Fitting a nanobody to a Staphylococcus racemase

A protein surface rich in glutamate, lysine and asparagine is already well served by water, and a binder has to repay the cost of stripping that water away. Such a surface, dotted with a few aromatic and aliphatic side chains, is the problem here. The target is an aspartate/glutamate racemase family protein from Staphylococcus, and the binder is a nanobody.

Target sequence: MNDLKHIGILAITAPGASLTYRKLVKSAFQHPEINGHPDITLHSINYAKYKASKGKTNMGDSWSKLLKETITKLENAGAELIICPSNTPHKFYNDIIEEINVEWLHIVESSKNEILKKDYKKPLLLGTKETLISNTFEPFFKNTDVSLIKPNENEIDHINQIISDELIKDNITNDSKYFFESLIKKYRESDNIDSVILGCTELPIIIDESITDLHLVDTTQTLADYALEHAIKQ

Starting nanobody: QVQLQESGGGLVQAGGSLRLSCAGSGRLSDFHSVAWFRQAPGKEREFVSSIYMRSGFKVYRDSVKGRFTIARDNAANAVYLQMNSLKPEDTAVYYCAALGRRGLYEYWGQGTQVTVSS

Backbone model:
Amino acid sequence: MNDLKHIGILAITAPGASLTYRKLVKSAFQHPEINGHPDITLHSINYAKYKASKGKTNMGDSWSKLLKETITKLENAGAELIICPSNTPHKFYNDIIEEINVEWLHIVESSKNEILKKDYKKPLLLGTKETLISNTFEPFFKNTDVSLIKPNENEIDHINQIISDELIKDNITNDSKYFFESLIKKYRESDNIDSVILGCTELPIIIDESITDLHLVDTTQTLADYALEHAIKQ
Amino acid sequence: QVQLQESGGGLVQAGGSLRLSCAGSGRLSDFHSVAWFRQAPGKEREFVSSIYMRSGFKVYRDSVKGRFTIARDNAANAVYLQMNSLKPEDTAVYYCAALGRRGLYEYWGQGTQVTVSS
């Protein structure tokens, strides 16, 4: 029986955070060397503070402060390993990691390790507009043999609209299914992509084996799996 | 300004073993992780294995899992790659690389040649 680190979940959205929590618990019970899940503390950020932070033009300071306060609360509750199931807050990771003592496992680092382990060479990144226009993923693949592929600007806008208007509400339309199927096929033909990164918690709702036979890298699933492995004390 | 130096490469028969070492001019334990990459002639450089310097967590390319073992020795300030059951397709220049906290492989060694003859 392995001794496990206490995991703290920094929760931005309730659906994404609750899904990550459930995936983490499920992975722990399925793990051959672990007897149940570790201590888990989840802190859901105050929604009014989140909205206020998101609307500001100088949102780097506001977001960084809110994230650091949340990590401090989790650490005070006993967390030894922090995960954040939302990709967008990781744009502040480099600034925050210099100012905290608790380990924070970057969601992209988990996906990078899976991509490298599986030898995927040309993943297509899908996610929210903020995730896709940020430089959050690219540093993890620099100087590797992995070529990260992104949709064009119009496609990014449409993906973001589907996520925000449909998938957050658990609404799956045939038009949006066809859009993703066609998008993946387009990039398979134009860029020879070999995998697709599902860069937000909502994308697996609509992108699965029914619309593509390409390998899917679910950032929520990889974060949960790698957090559990990281929690095993050596 | 950290310099990485690989050693332990050479010529070996298929089925044989080699142990690669990565030494640093600075403390390797200060990095987030240390990794091995390899590059065969005419091919792109590819990931082989990595080890997290704080936790000891290890990642292996699927094709080498079970044959290769990565290990750290903080007292010796070194990371090792034990390569067993070597195959001709393992022939490559092997590079040690260090990942800083900012998520970049910023420091690379010069490489050591591994040649596996059939």
């Amino acid at each position: 029986m392995n001794d496990l680190k206490h995991i703290g979940i920094l929760a931005i959205t309730a659906p994404g955070a609750s899904l990550t929590y459930r995936k983490l618990v499920k992975s722990a019970f399925q793990h051959p060397e672990i007897n149940g899940h570790p201590d888990i503390t989840l802190h859901s950020i105050n929604y009014a503070k989140y909205k206020a932070s998101k609307g500001k033009t100088n949102m780097g300071d506001s977001w960084s402060k809110l994230l650091k306060e949340t990590i401090t609360k989790l650490e005070n509750a006993g967390a030894e390993l922090i995960i954040c199931p939302s990709n967008t807050p990781h744009k502040f990771y480099n600034d925050i990691i210099e100012e905290i003592n608790v380990e924070w496992l970057h969601i992209v680092e988990s996906s990078k390790n899976e991509i490298l382990k599986k030898d995927y060479k040309k993943p297509l990144l899908l996610g929210t507009k903020e995730t896709l226009i940020s430089n959050t993923f690219e540093p993890f693949f620099k100087n590797t043999d992995v070529s990260l592929i992104k949709p064009n600007e119009n496609e990014i806008d449409h993906i973001n609209q589907i996520i925000s208007d449909e998938l957050i509400k658990d609404n799956i339309t045939n038009d949006s299914k066809y859009f993703f199927e066609s998008l993946i096929k387009k990039y398979r033909e134009s860029d020879n992509i070999d995998s697709v990164i599902l860069g937000c918690t909502e994308l697996p709702i609509i992108i699965d084996e029914s619309i593509t036979d390409l390998h899917l890298v679910d950032t929520t699933q990889t974060l949960a799996d790698y957090a559990l492995e990281h929690a095993i004390k050596q | 300004q950290v310099q990485l130096q690989e050693s332990g490469g050479g010529l070996v028969q298929a089925g044989g073993s080699l142990r690669l070492s990565c030494a640093g001019s600075g403390r390797l334990s200060d990095f987030h992780s240390v990794a091995w990459f390899r590059q065969a002639p005419g091919k792109e450089r590819e990931f082989v294995s990595s080890i997290y310097m704080r936790s000891g967590f290890k990642v292996y390319r699927d094709s080498v899992k079970g044959r290769f073992t990565i290990a750290r020795d903080n007292a010796a300030n070194a990371v090792y790659l034990q390569m067993n059951s070597l195959k001709p397709e393992d022939t490559a220049v092997y590079y040690c690389a260090a990942l800083g906290r900012r998520g970049l492989y910023e420091y690379w060694g010069q490489g050591t040649q591994v040649t596996v003859s059939s």

All structures and outcomes here are computed predictions about the interface, not measurements. Residues are numbered sequentially along each chain, not by an antibody scheme. Each mutant is made from the best design so far and compared with it.

The first mutant combines Y52->T and F57->N in CDR2. Binder Y52 hydrogen-bonds to target E109 and N113 and leans on H230, while binder F57 lies against target Y226, E229 and H230. The model says the pair weakens the interface. T52 only grazes the target and N57 keeps just H230, so the shorter side chains probably lack the reach of the rings. The starting design stays.

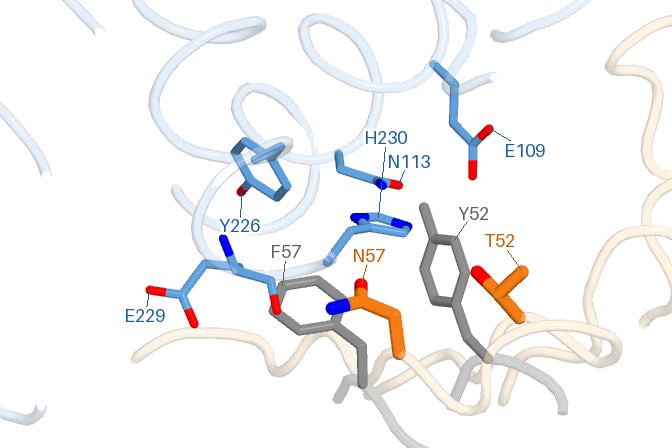
Y52->T and F57->N beside target E109, N113, Y226, E229 and H230, with old side chains gray, new ones orange and target residues blue. Dashes in these pictures mark polar contacts in a single prediction; a bond that most other predictions lack is treated as absent in the text.

In CDR3, R102->K comes with G103->Y. The arginine only brushes target N94, and the glycine hardly reaches target P139 and F140. Incorporating both is predicted to boost affinity. K102 settles against N94, and Y103 meets target Y93, E109 and F140. Filling space that glycine leaves empty may help, though this mutant cannot divide the credit. Both replacements are carried forward.

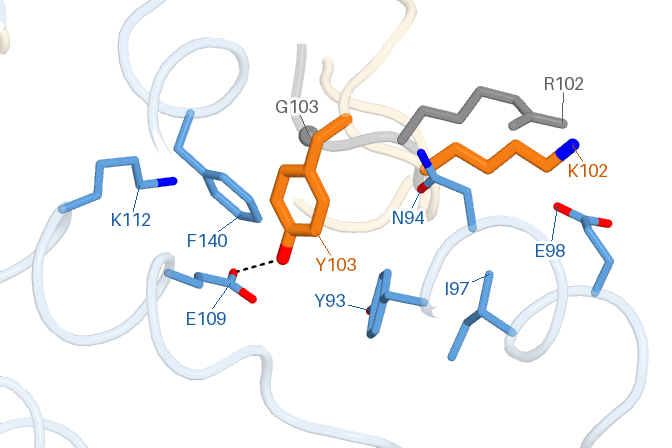
R102->K and G103->Y with target Y93, N94, E109 and F140.

Also in CDR3, R101->Y is paired with E106->Q. Binder R101 lightly touches target Y93 and I97, and binder E106 has no steady partner. Computed affinity turns out lower. Y101 merely skims target N94, and Q106 target N143. These sparse contacts do not explain the loss, and neither replacement is kept.

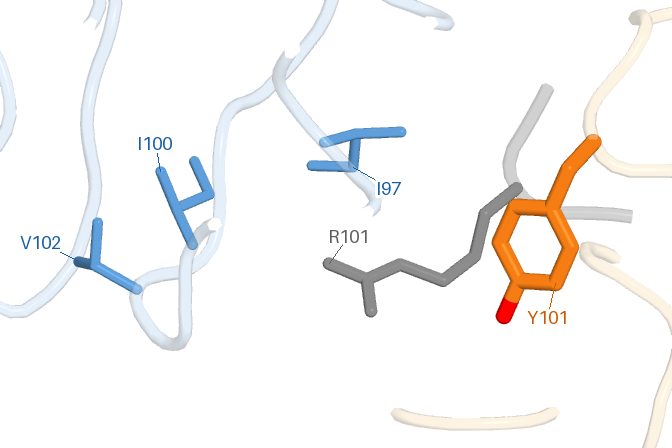
R101->Y near target I97, I100 and V102.

The next mutant carries Y52->H and Y103->R. Both binder tyrosines touch target E109, with Y52 also reaching N113 and H230, and Y103 reaching Y93 and F140. Against the best design so far, the predicted outcome is a loss. R103 forms a salt bridge with E109 and a hydrogen bond to Y93, but H52 gives up both hydrogen bonds of Y52. The cost at position 52 may outweigh anything the arginine adds. Both tyrosines stay.

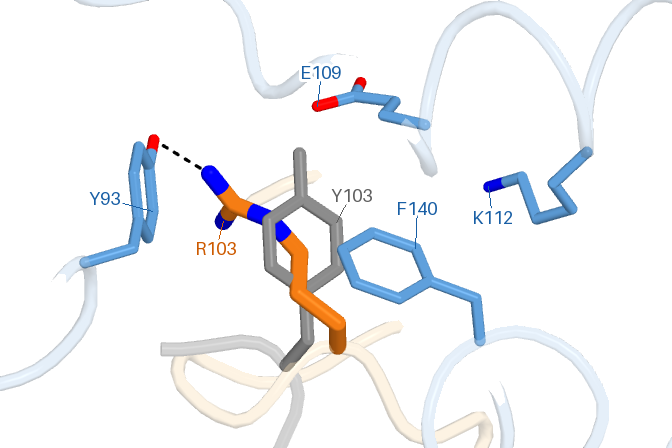
Y103->R among target Y93, E109, K112 and F140.

Y52->H now comes with K102->S, changing the tyrosine bonded to target E109 and N113 and the lysine resting on target N94. According to the model, this weakens the interface. H52 makes only glancing contact with target E103 and E109, S102 leaves N94, and binder Y103 slips off E109. Lost contact in either loop could be responsible, and the mutant is set aside.

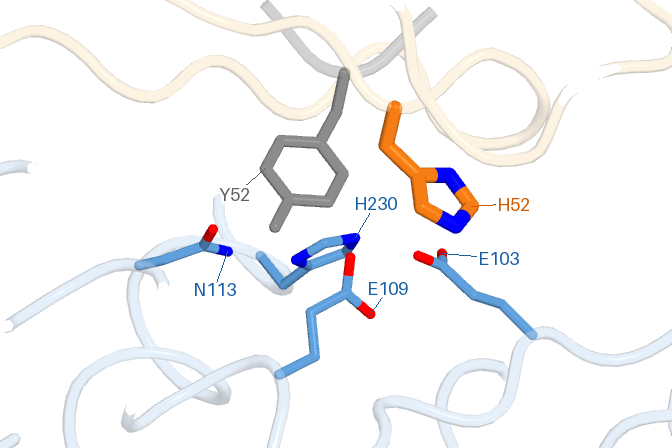
Y52->H with target E103, E109, N113 and H230.

L99->R changes a single CDR3 residue, a leucine that scarcely meets target K112. Incorporating it is expected to reduce affinity. R99 makes a salt bridge with target E109, but it also sits near the positive K112, and binder Y103 loses its contact with E109. Repulsion and disturbed packing plausibly cost more than the ion pair returns, which is why a new charge must be judged against all its neighbours. The leucine stays.

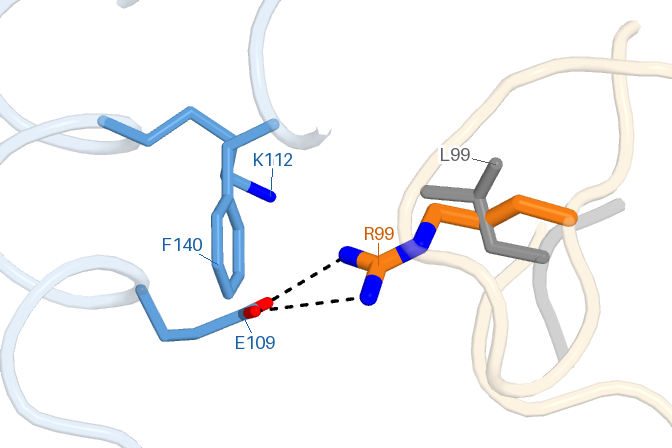
L99->R beside target E109, K112 and F140.

Back in CDR2, S55->G accompanies F57->I. The serine sits at the fringe of target K5, E103, H230 and Q234, and the phenylalanine covers target Y226, E229 and H230. Predicted affinity turns out about unchanged. G55 just reaches Q234, and I57 retains only H230. This suggests that the ring's broader contact is worth less than it appears. The best design so far stands.

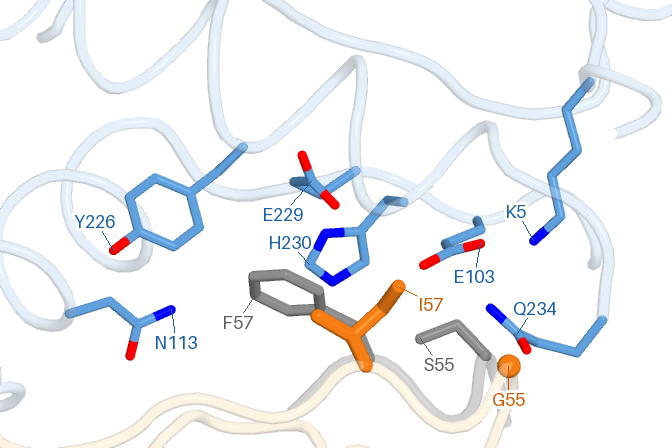
S55->G and F57->I with target Y226, E229, H230 and Q234.

Y52->N and F57->H replace the binder's hydrogen-bond partner for target E109 and N113 and its ring over target Y226, E229 and H230. Relative to the best design so far, the modelled outcome is a large loss. H57 keeps the phenylalanine's partners and N52 still bonds to E109, but position 52 loses N113 and its packing, and binder Y103 parts from E109. A hydrogen bond alone seems a poor substitute for tyrosine, although the contacts do not explain the size of the drop. Neither replacement is kept.

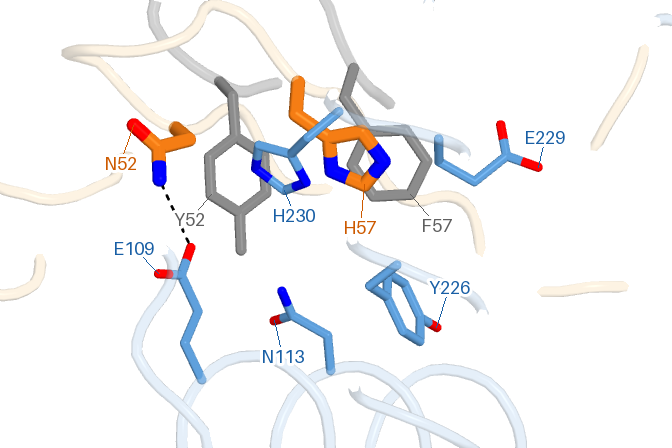
Y52->N and F57->H facing target E109, N113, Y226, E229 and H230.

Y52->K alone replaces the ring that spans target E109, N113 and H230. The model says it weakens the interface. K52 forms salt bridges with target E103 and E109 but loses N113 and H230, and binder Y103 again leaves E109. This mutant isolates position 52, where a rigid ring that both packs and hydrogen-bonds appears to be worth more than a flexible cation. Y52 stays.

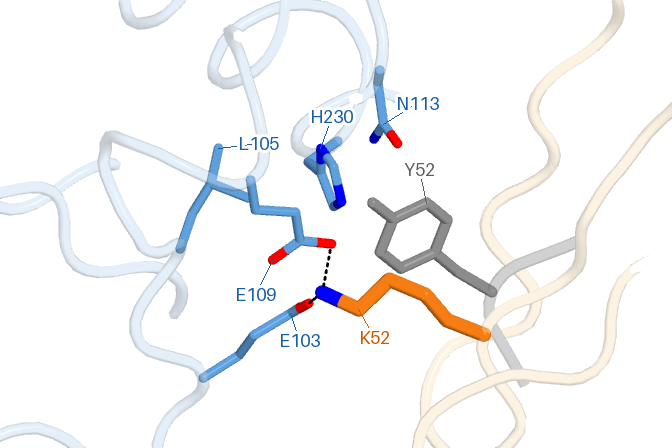
Y52->K among target E103, E109, N113 and H230.

K102->R restores the starting residue where the binder's lysine rests against target N94. Incorporating it is predicted to reduce affinity. R102 lies against N94 too, so the contacts offer no clear reason. The comparison does show that lysine is preferred when binder Y103 is present, so the earlier gain cannot simply be assigned to the tyrosine. K102 is retained.

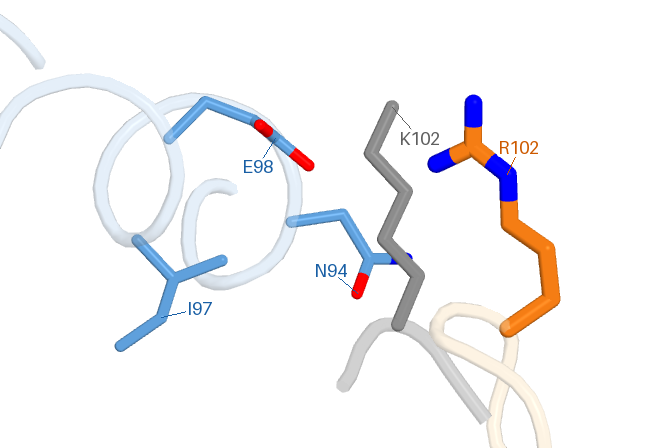
K102->R near target N94, I97 and E98.

In CDR1, H32->R replaces a histidine that touches and hydrogen-bonds to target E109. Computed affinity turns out higher. R32 stays against E109 and forms salt bridges with both it and target E103. The long, positive side chain probably suits this acidic patch, and from this position it costs no other contact. R32 is carried forward.

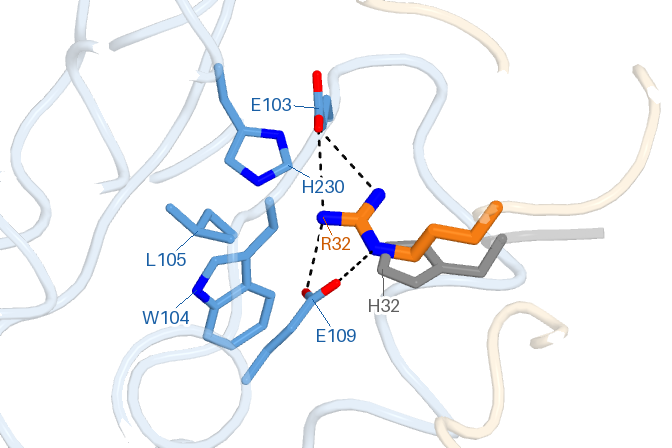
H32->R with target E103, W104, L105, E109 and H230.

F57->A in CDR2 is combined with L99->D in CDR3. The phenylalanine lies over target Y226, E229 and H230, while the leucine brushes target E109 and K112. Compared with the best design so far, the predicted outcome is a gain. A57 still meets E229 and H230. New hydrogen bonds join binder S55 to target H230, and binder R54 and R45 to the target backbone at N101 and N143, respectively. On the other hand, D99 sits near the like-charged E109, and binder R32 loses its bridge to target E103. The smaller side chains may let the nanobody settle differently, but neither can be credited alone. Both are carried forward.

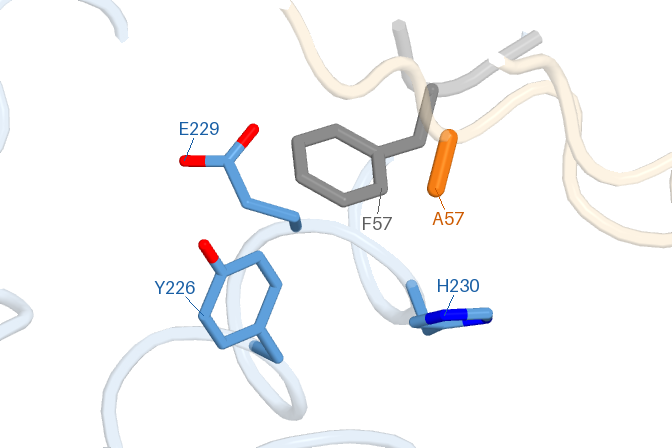
F57->A beside target Y226, E229 and H230.

Y103->V and Y105->D replace two CDR3 tyrosines. Y103 now lies against target Y93, N94, H106 and F140 and hydrogen-bonds to N94, while Y105 bonds through its backbone to target N143. The model says the pair strengthens the interface. V103 nestles against target Y93, P139 and F140 and bonds to N94 through its backbone. D105 has no lasting contact, but the binder's framework engages target D145, through packing by E44 and a backbone hydrogen bond from R45. A compact hydrophobic fit, a shifted framework or both could account for the gain. Both replacements are kept.

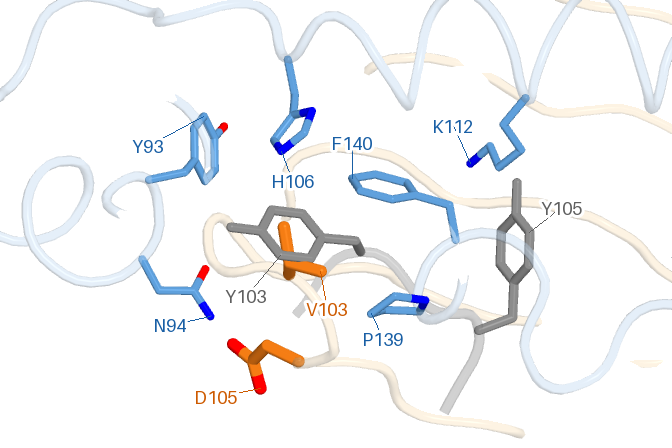
Y103->V and Y105->D with target Y93, N94, H106, P139 and F140.

R32->N and D99->S remove two binder charges, an arginine bridged to target E109 and an aspartate just within reach of target K112. Modelled affinity turns out about the same. N32 only skims E109, and S99 has no steady partner. Losing the salt bridge may be offset by removing an acid from an acidic neighbourhood, or neither may matter much in this setting. R32 and D99 stay.

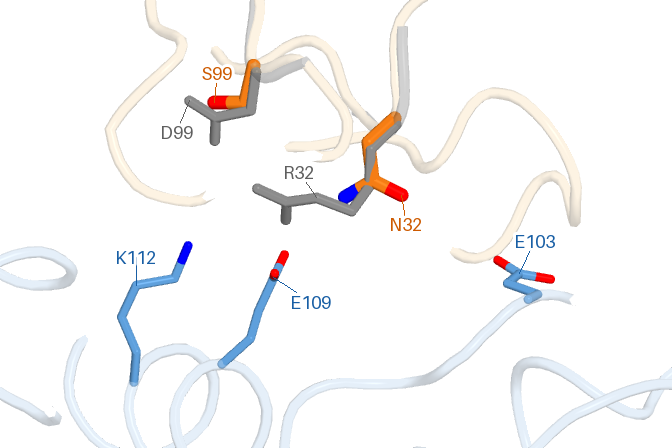
R32->N and D99->S near target E103, E109 and K112.

The best design overall carries H32->R, F57->A, L99->D, R102->K, G103->V and Y105->D. It is predicted to bind far better than the starting nanobody, and its interface is modelled with confidence.

Final nanobody: QVQLQESGGGLVQAGGSLRLSCAGSGRLSDFRSVAWFRQAPGKEREFVSSIYMRSGAKVYRDSVKGRFTIARDNAANAVYLQMNSLKPEDTAVYYCAADGRKVLDEYWGQGTQVTVSS

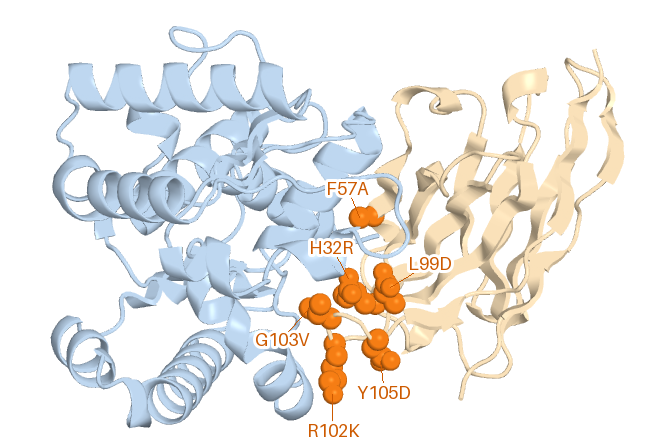
The whole final complex, with the target pale blue, the binder pale orange and the side chains that differ from the start as orange spheres.

For this target, the predictions favor tyrosine at binder position 52, hydrogen-bonded to target E109 and N113 and lying against Y226 and H230. Every mutant that replaces it fares worse. They favor arginine over histidine at binder 32, facing E109, although asparagine does about as well when paired with S99. In CDR3 they favor R101, which ends up bonded to the target backbone at I97, I100 and V102, and lysine over arginine at 102, where it meets target N94 and pairs with E98. A compact hydrophobic residue at binder 103, tested only together with D105, suits target Y93, P139 and F140. Binder position 57 needs no ring.

The framework carries part of the modelled interface too, though no mutant tests it. Binder F37, F47 and W108 rest on target T144, L116 and N143, and binder R61 and D62 pair with target D119 and K118. The predictions disfavor short polar residues at 52, and they disfavor new salt bridges to E109 that sacrifice existing packing or put a positive charge beside target K112.